Changing a nanobody against an N-acetyltransferase

The target is an N-acetyltransferase from Alkalicoccobacillus: MIRPALRTDMDALVSIWLTASFKAHDFIAESYWREQQSAMRDVYLPQAHTLVLWNAGEICGFVSLMDHQIAALFVEQEQQGKGYGKQLLRWVQNEYSYLSLQVYTKNERAIQFYKQSGFHIVSEQTDAATGEREYVMEWKKAAE

The starting nanobody, numbered sequentially rather than by an antibody scheme: EVQLVESGGGLVQAGGSLRLSCVASGITDSYGLRAWYRQPPGNERDWVATISREQTQEADSVKGRFTVSRDNAKNTLYLQMNSLEPEDTATYYCWDFRNNIWGQGTLVTVSS

In silico complex, binder last:
């Protein structure tokens, strides 16, 4: 079931984000992600519109938006492979007519996930903080 | 200006019913994702129910007793609360996902 994030969720959301980033972004040093924890908890998450997927007493994943940009979409490691990422993304796609995101070019699994969800690559850039290349991807709701 | 206003709270005896309303103004998408939350005295805000374009969901603690619904023409969200128990005592809030705003809340007190 999906609900809005609560202030009491923040530590759990940061933990999910950190653990997932270590695994999905293994081409970036873990120390970078650890250094970003306070900014994630105290700056980015409070400014975002965040939905939490909650099931069986556990937070299974979340999606965070800044305006029309998906700033984060993560599923708890033990909950992966259950379609939760697609479910979170579908809820956001039902609420917006346009979405954008950035994904590291080396994160092939995430790129395929978004392509299969109707996103397409529109440009490529360098993430100044990490020096890693990113795709900018977009999605537009189909006209009726 | 975007605003949510809850109403319908009050004092009710255990086993009773109440219907809460949340009127949205300045929000053009009346079909968007919205939710009910509650804050029991001295506790954090707790999720109660969500309504989206595709479905409704209620928290396990209220399932079968509370029903979320809406009237899109009136841009109004409802919470029908039946078989009320003292632990349902709380301030009830509505929330709109797209605008990330909360109402000011309406107090429900359930006496034994």
């Amino acid at each position: 079931m999906i609900r809005p994030a609560l202030r009491t969720d923040m530590d759990a959301l940061v933990s999910i984000w950190l653990t997932a980033s270590f695994k999905a972004h293994d081409f970036i040093a873990e120390s970078y992600w650890r250094e970003q924890q306070s900014a994630m908890r105290d700056v980015y998450l409070p400014q975002a519109h965040t939905l939490v997927l909650w099931n069986a007493g556990e937070i299974c994943g979340f999606v965070s938006l800044m305006d029309h940009q998906i700033a984060a979409l993560f599923v708890e490691q033990e909950q992966q492979g259950k379609g939760y990422g697609k479910q979170l993304l579908r809820w956001v796609q039902n609420e917006y007519s346009y979405l954008s995101l950035q994904v590291y070019t080396k994160n092939e699994r995430a790129i395929q996930f978004y392509k299969q969800s109707g996103f397409h690559i529109v440009s490529e850039q360098t993430d100044a903080a990490t020096g890693e290349r990113e795709y900018v991807m977009e999605w537009k709701k189909a006209a009726e | 200006e975007v605003q949510l206003v809850e109403s319908g709270g009050g004092l009710v005896q255990a086993g009773g019913s109440l219907r809460l309303s949340c009127v949205a103004s300045g929000i053009t998408d009346s079909y968007g994702l919205r939710a009910w939350y509650r804050q029991p005295p001295g506790n954090e805000r707790d999720w109660v129910a969500t309504i989206s374009r595709e479905q409704t969901q209620e928290a396990d603690s209220v399932k079968g007793r509370f029903t979320v619904s809406r009237d899109n023409a009136k841009n109004t969200l409802y919470l029908q609360m039946n078989s009320l128990e003292p632990e349902d005592t709380a301030t009830y809030y509505c929330w709109d996902f797209r605008n990330n705003i909360w109402g000011q809340g309406t107090l429900v007190t359930v006496s034994s």

Every structure and every effect on binding described here is computed, not measured.

1. Q: Binder Q55, in CDR2, only grazes target W91. What does Q55R do? A: The mutant ranks about level with the starting design, which remains the parent. R55 sits near the like charge of target R90, while binder W102 gains contact with target P4, so the effects may cancel.

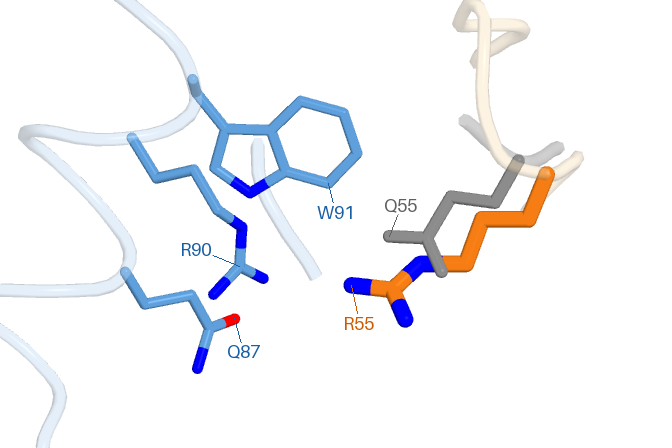
Q55R beside target Q87, R90 and W91, with the old side chain gray, the new one orange and the target's residues blue. Here and below, any dashes link polar atoms that lie close in one sampled model; the description keeps to bonds found in a majority of the models.

2. Q: Binder A35, in CDR1, rests against target P4. How does A35P fare? A: It ranks far worse, with no reliable placement on the target. Proline lacks a backbone NH and may distort the strand carrying this contact.

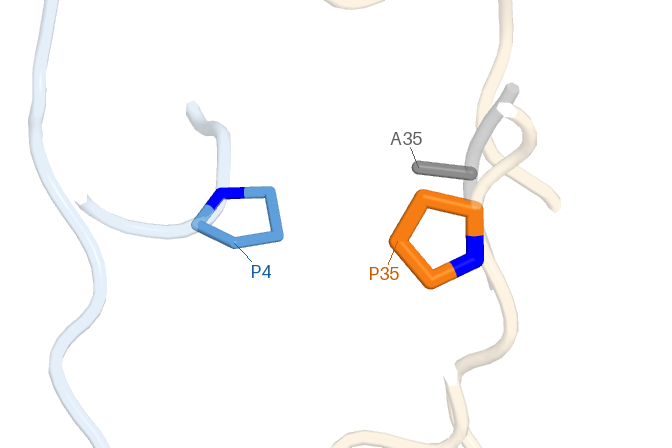
A35P beside target P4.

3. Q: Binder F97, in CDR3, lies among target H49, L51, L65, E95 and Y96. What follows from F97Y? A: The mutant is predicted to bind worse, and its position becomes uncertain. The added hydroxyl may be hard to bury in this partly nonpolar patch.

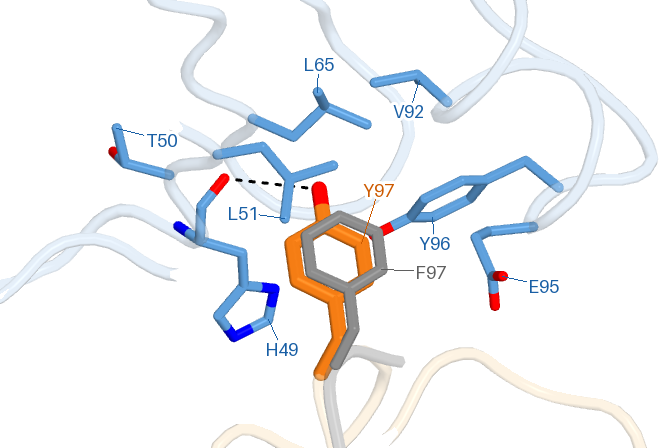
F97Y among target H49, L51, L65, E95 and Y96.

4. Q: In the binder's CDR2, R53 hydrogen-bonds to the backbone of target N94, Q55 grazes target W91, and Q57 touches target M1 and W91 while bonding to the I2 backbone. What about R53K/Q55V/Q57S? A: It ranks far better and becomes the parent. V55 and S57 both lie against target W91, and S57 keeps the I2 bond, although K53 nears the like charge of target K141. Binder T50 and S52 gain hydrogen bonds to target I2 and N94, respectively, while binder E54 loses its bond to N94. Shorter side chains may let the loop settle around the tryptophan, but no single change can be credited.

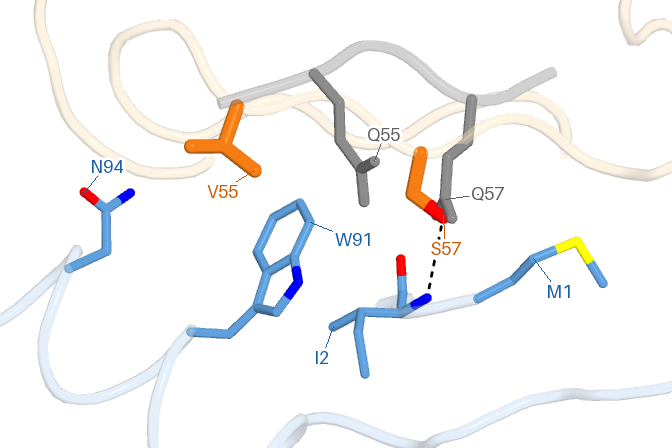
Q57S and Q55V with target M1, I2, W91 and N94.

5. Q: Binder K53 is near target K141, binder F97 touches target H49, T50 and L51, and binder N100 has no steady partner. Where does K53R/F97L/N100P rank? A: It is far inferior to the parent by the score and has no dependable bound arrangement. Losing the aromatic ring or constraining CDR3 with proline could be responsible.

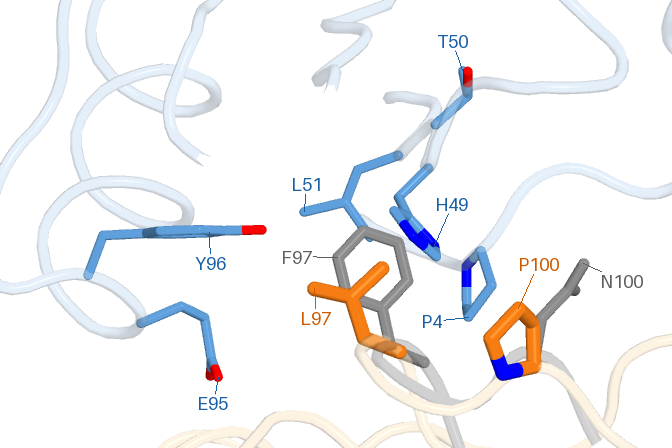
F97L and N100P with target P4, H49, T50 and L51.

6. Q: Binder R98, in CDR3, forms a salt bridge with target E95, leans on Y96 and bonds through its backbone to H49. What does R98L do? A: The modelled interaction gets much weaker. Leucine keeps only the Y96 contact, and binder Y37 loses its hydrogen bond to target P4. A new salt bridge from binder E54 to target R90 does not compensate, suggesting that arginine's polar contacts matter.

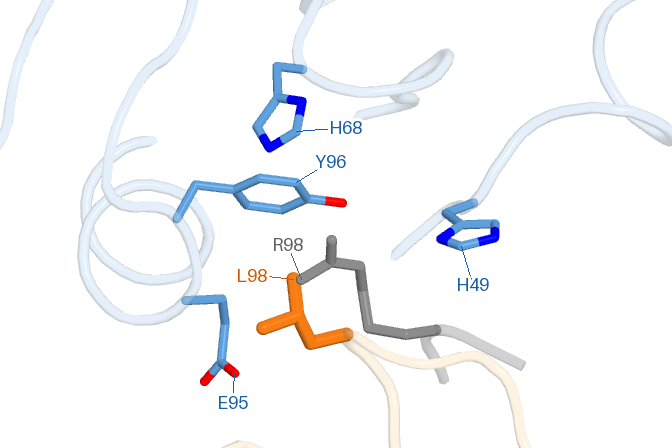
R98L with target H49, E95 and Y96.

7. Q: Binder S57 bonds to the backbone of target I2 and touches W91. How does S57L compare? A: The predicted effect is strongly negative, leaving no trustworthy placement. Leucine has no hydroxyl to offer a backbone and may be too bulky for this parent's CDR2.

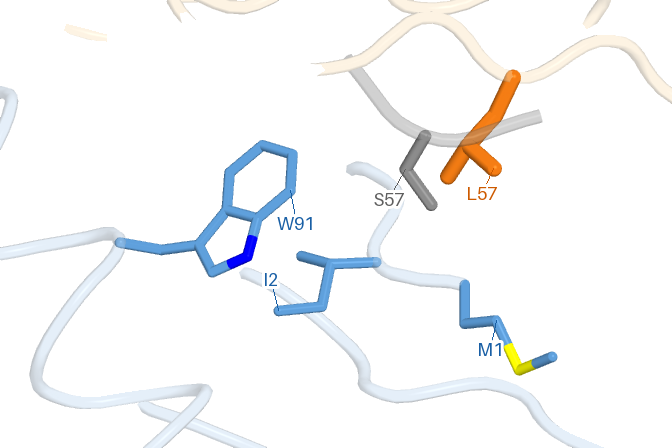
S57L with target M1, I2 and W91.

8. Q: Binder I51, in CDR2, makes only glancing contact with target W91. What comes of I51M? A: This mutant is superior by the score and is carried forward. M51 has no steady target contact, though binder N100 gains a hydrogen bond to target H49. The contacts do not clearly explain the gain, which may be indirect.

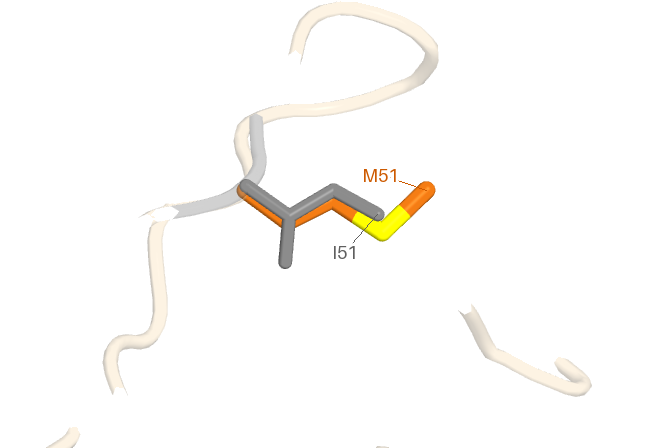
I51M, with no target residue near enough to draw.

9. Q: Binder N100, in CDR3, now hydrogen-bonds to target H49. What happens with N100A? A: It is predicted to bind better and becomes the parent. Alanine makes no lasting target contact, but binder F97 now reaches target P4. The lost bond may be worth little, and a smaller residue may help the loop seat its phenylalanine.

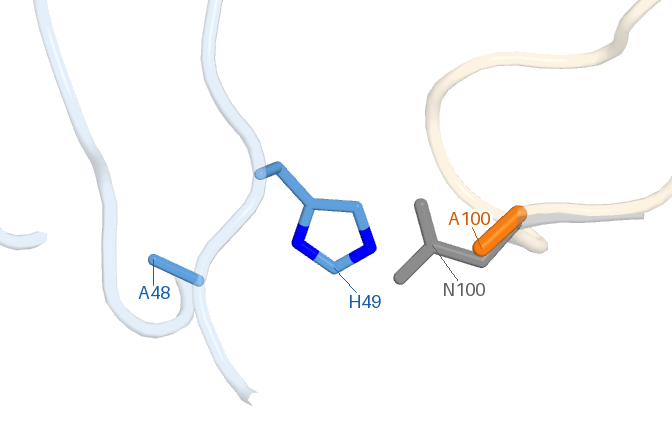
N100A beside target A48 and H49.

10. Q: Binder L33, in CDR1, nestles against target L51, W91 and E95, with a backbone hydrogen bond to E95. How does L33R rank? A: Far worse, and no convincing complex emerges. Despite the nearby glutamate, burying a charge between leucine and tryptophan is probably costly.

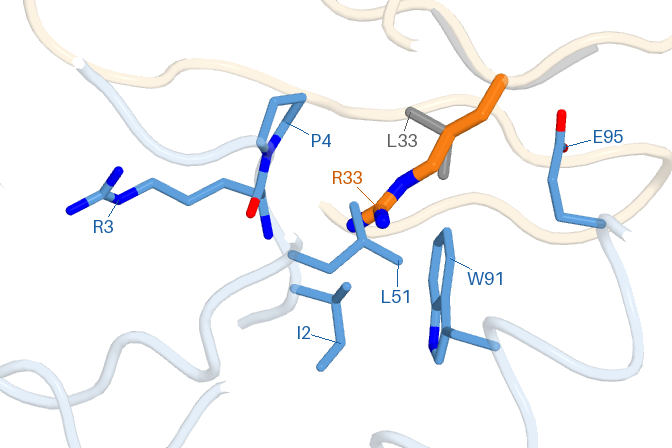
L33R laid onto the parent's pose, with target P4, L51, W91 and E95.

11. Q: Binder L33, S52 and V55 all touch target W91, and S52 also hydrogen-bonds to target N94 and E95. What does L33M/S52D/V55I bring? A: Predicted binding is much worse, with the binder's position unresolved. Aspartate may be repelled by target E95, although this mutant does not isolate that change.

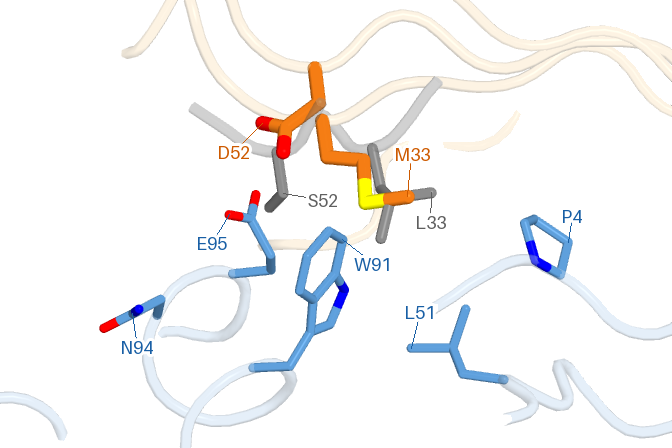
L33M and S52D with target L51, W91, N94 and E95.

12. Q: Binder A35 still rests on target P4. What is the effect of A35I? A: The mutant is far inferior by the score and cannot be placed reliably. Together with the proline result, this suggests a close fit with little room beyond a methyl group.

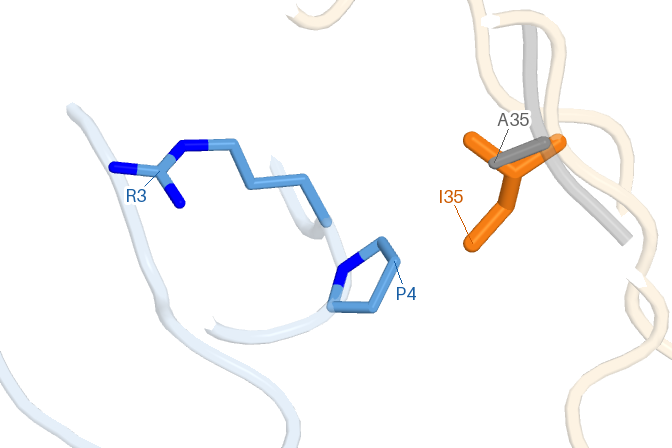
A35I beside target R3 and P4.

13. Q: Binder G32 skims target E95, binder L33 touches target L51, W91 and E95, and binder R98 engages target H49, E95 and Y96. How does G32L/L33F/R98S do? A: It ranks far worse, and its contacts are too uncertain to read. Crowding in CDR1 and loss of the salt bridge are both plausible causes.

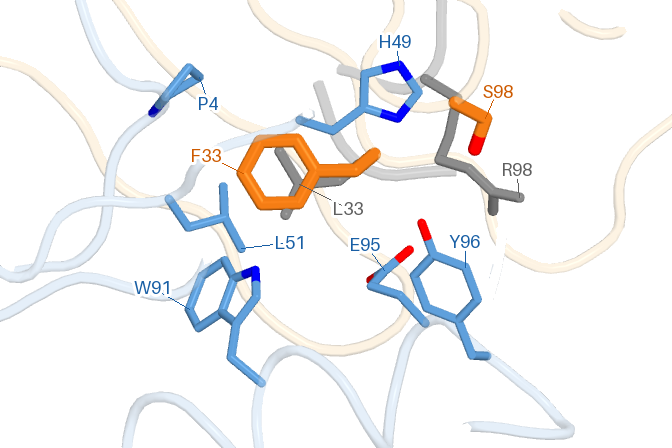
L33F and R98S with target H49, L51, W91, E95 and Y96.

14. Q: Binder A35 and F97 share target P4, while binder S52 meets target W91, N94 and E95. What about A35S/S52R/F97I? A: The predicted effect is large and negative, with no settled binding mode. Arginine may not fit the serine's space, and the other changes may spoil the packing around target P4.

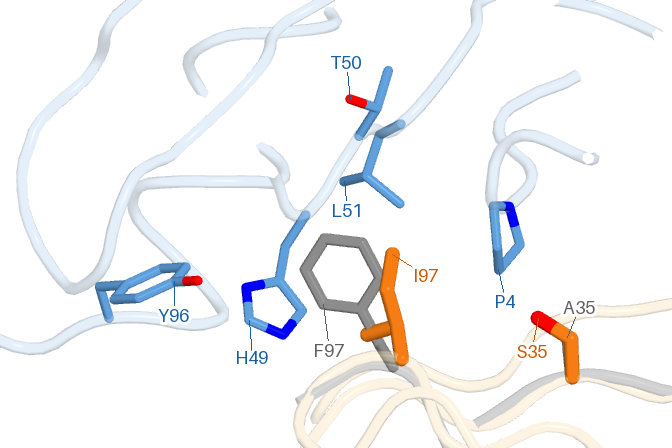
F97I and A35S laid onto the parent's pose, with target P4, H49, T50 and L51.

15. Q: From those same contacts, where does A35P/S52Y/F97M lead? A: It ranks far worse than the parent and yields no credible placement. A35P alone is damaging in the starting design and may suffice here, so little can be inferred about the other changes.

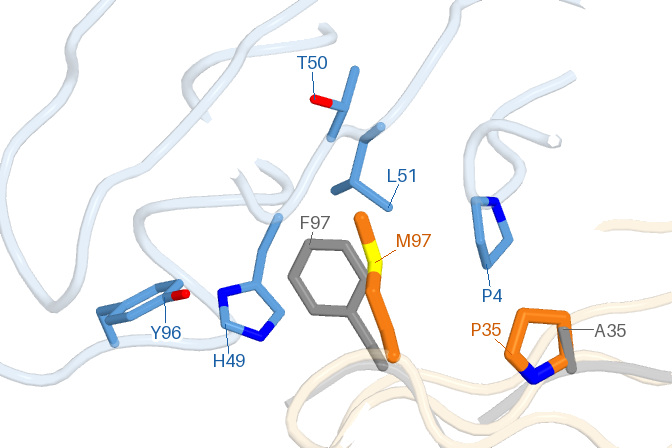
F97M and A35P laid onto the parent's pose, with target P4, H49, T50 and L51.

16. Q: Binder S57 holds the backbone of target I2 and lies against W91. What does S57Q, restoring the starting residue, do? A: The modelled interaction becomes far weaker and its geometry uncertain. Glutamine reaches both partners in the starting design, so the preference probably depends on context: the altered CDR2 may no longer have room for it.

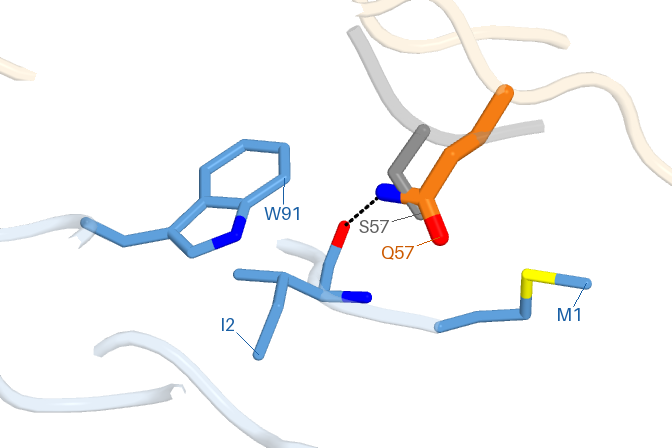
S57Q with target M1, I2 and W91.

17. Q: Binder L33 sits against target L51, W91 and E95. How does L33M fare alone? A: It is predicted to bind worse. Methionine keeps the same partners and the backbone hydrogen bond, so the contacts do not explain the loss. Branched, less flexible leucine may simply fit more snugly.

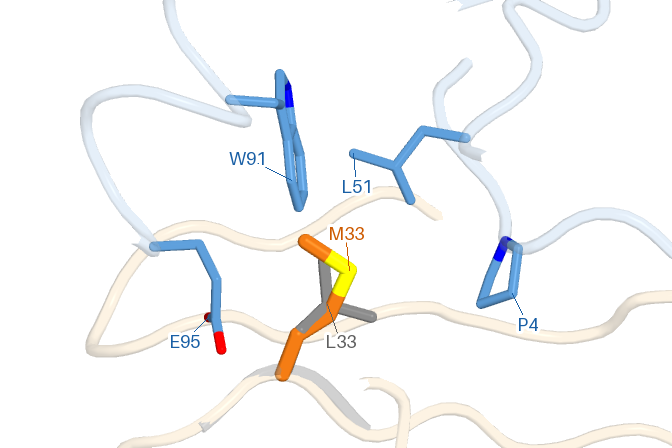
L33M with target P4, L51, W91 and E95.

The best design carries I51M/R53K/Q55V/Q57S/N100A, has a confidently modelled interface and ranks far better than the start: EVQLVESGGGLVQAGGSLRLSCVASGITDSYGLRAWYRQPPGNERDWVATMSKEVTSEADSVKGRFTVSRDNAKNTLYLQMNSLEPEDTATYYCWDFRNAIWGQGTLVTVSS

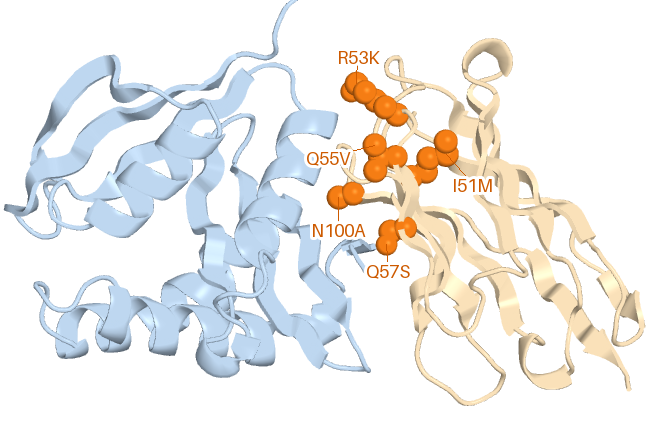
The whole final complex, with the target pale blue, the binder pale orange and side chains that differ from the start as orange spheres.

The predictions favor a binder that covers target P4, L51 and W91 with closely fitting side chains and adds polar bonds around them. On the binder, that means leucine at 33, alanine at 35 and phenylalanine at 97, with arginine at 98 to pair with target E95. The binder's framework residues Y37 and W47 cover the target's N-terminal stretch, though neither is varied here.

In CDR2, they favor small hydroxyl-bearing residues at 50, 52 and 57, bonding to target I2, N94 and E95, with valine at 55 against target W91. Binder K53 and V55 are supported only as part of a combined change, while M51 and A100 each help without steady target contact. The predictions argue against charge or methionine at binder position 33, proline or bulk at 35, longer side chains at 57 in the altered loop, a hydroxyl on the ring at 97, and giving up the arginine at 98.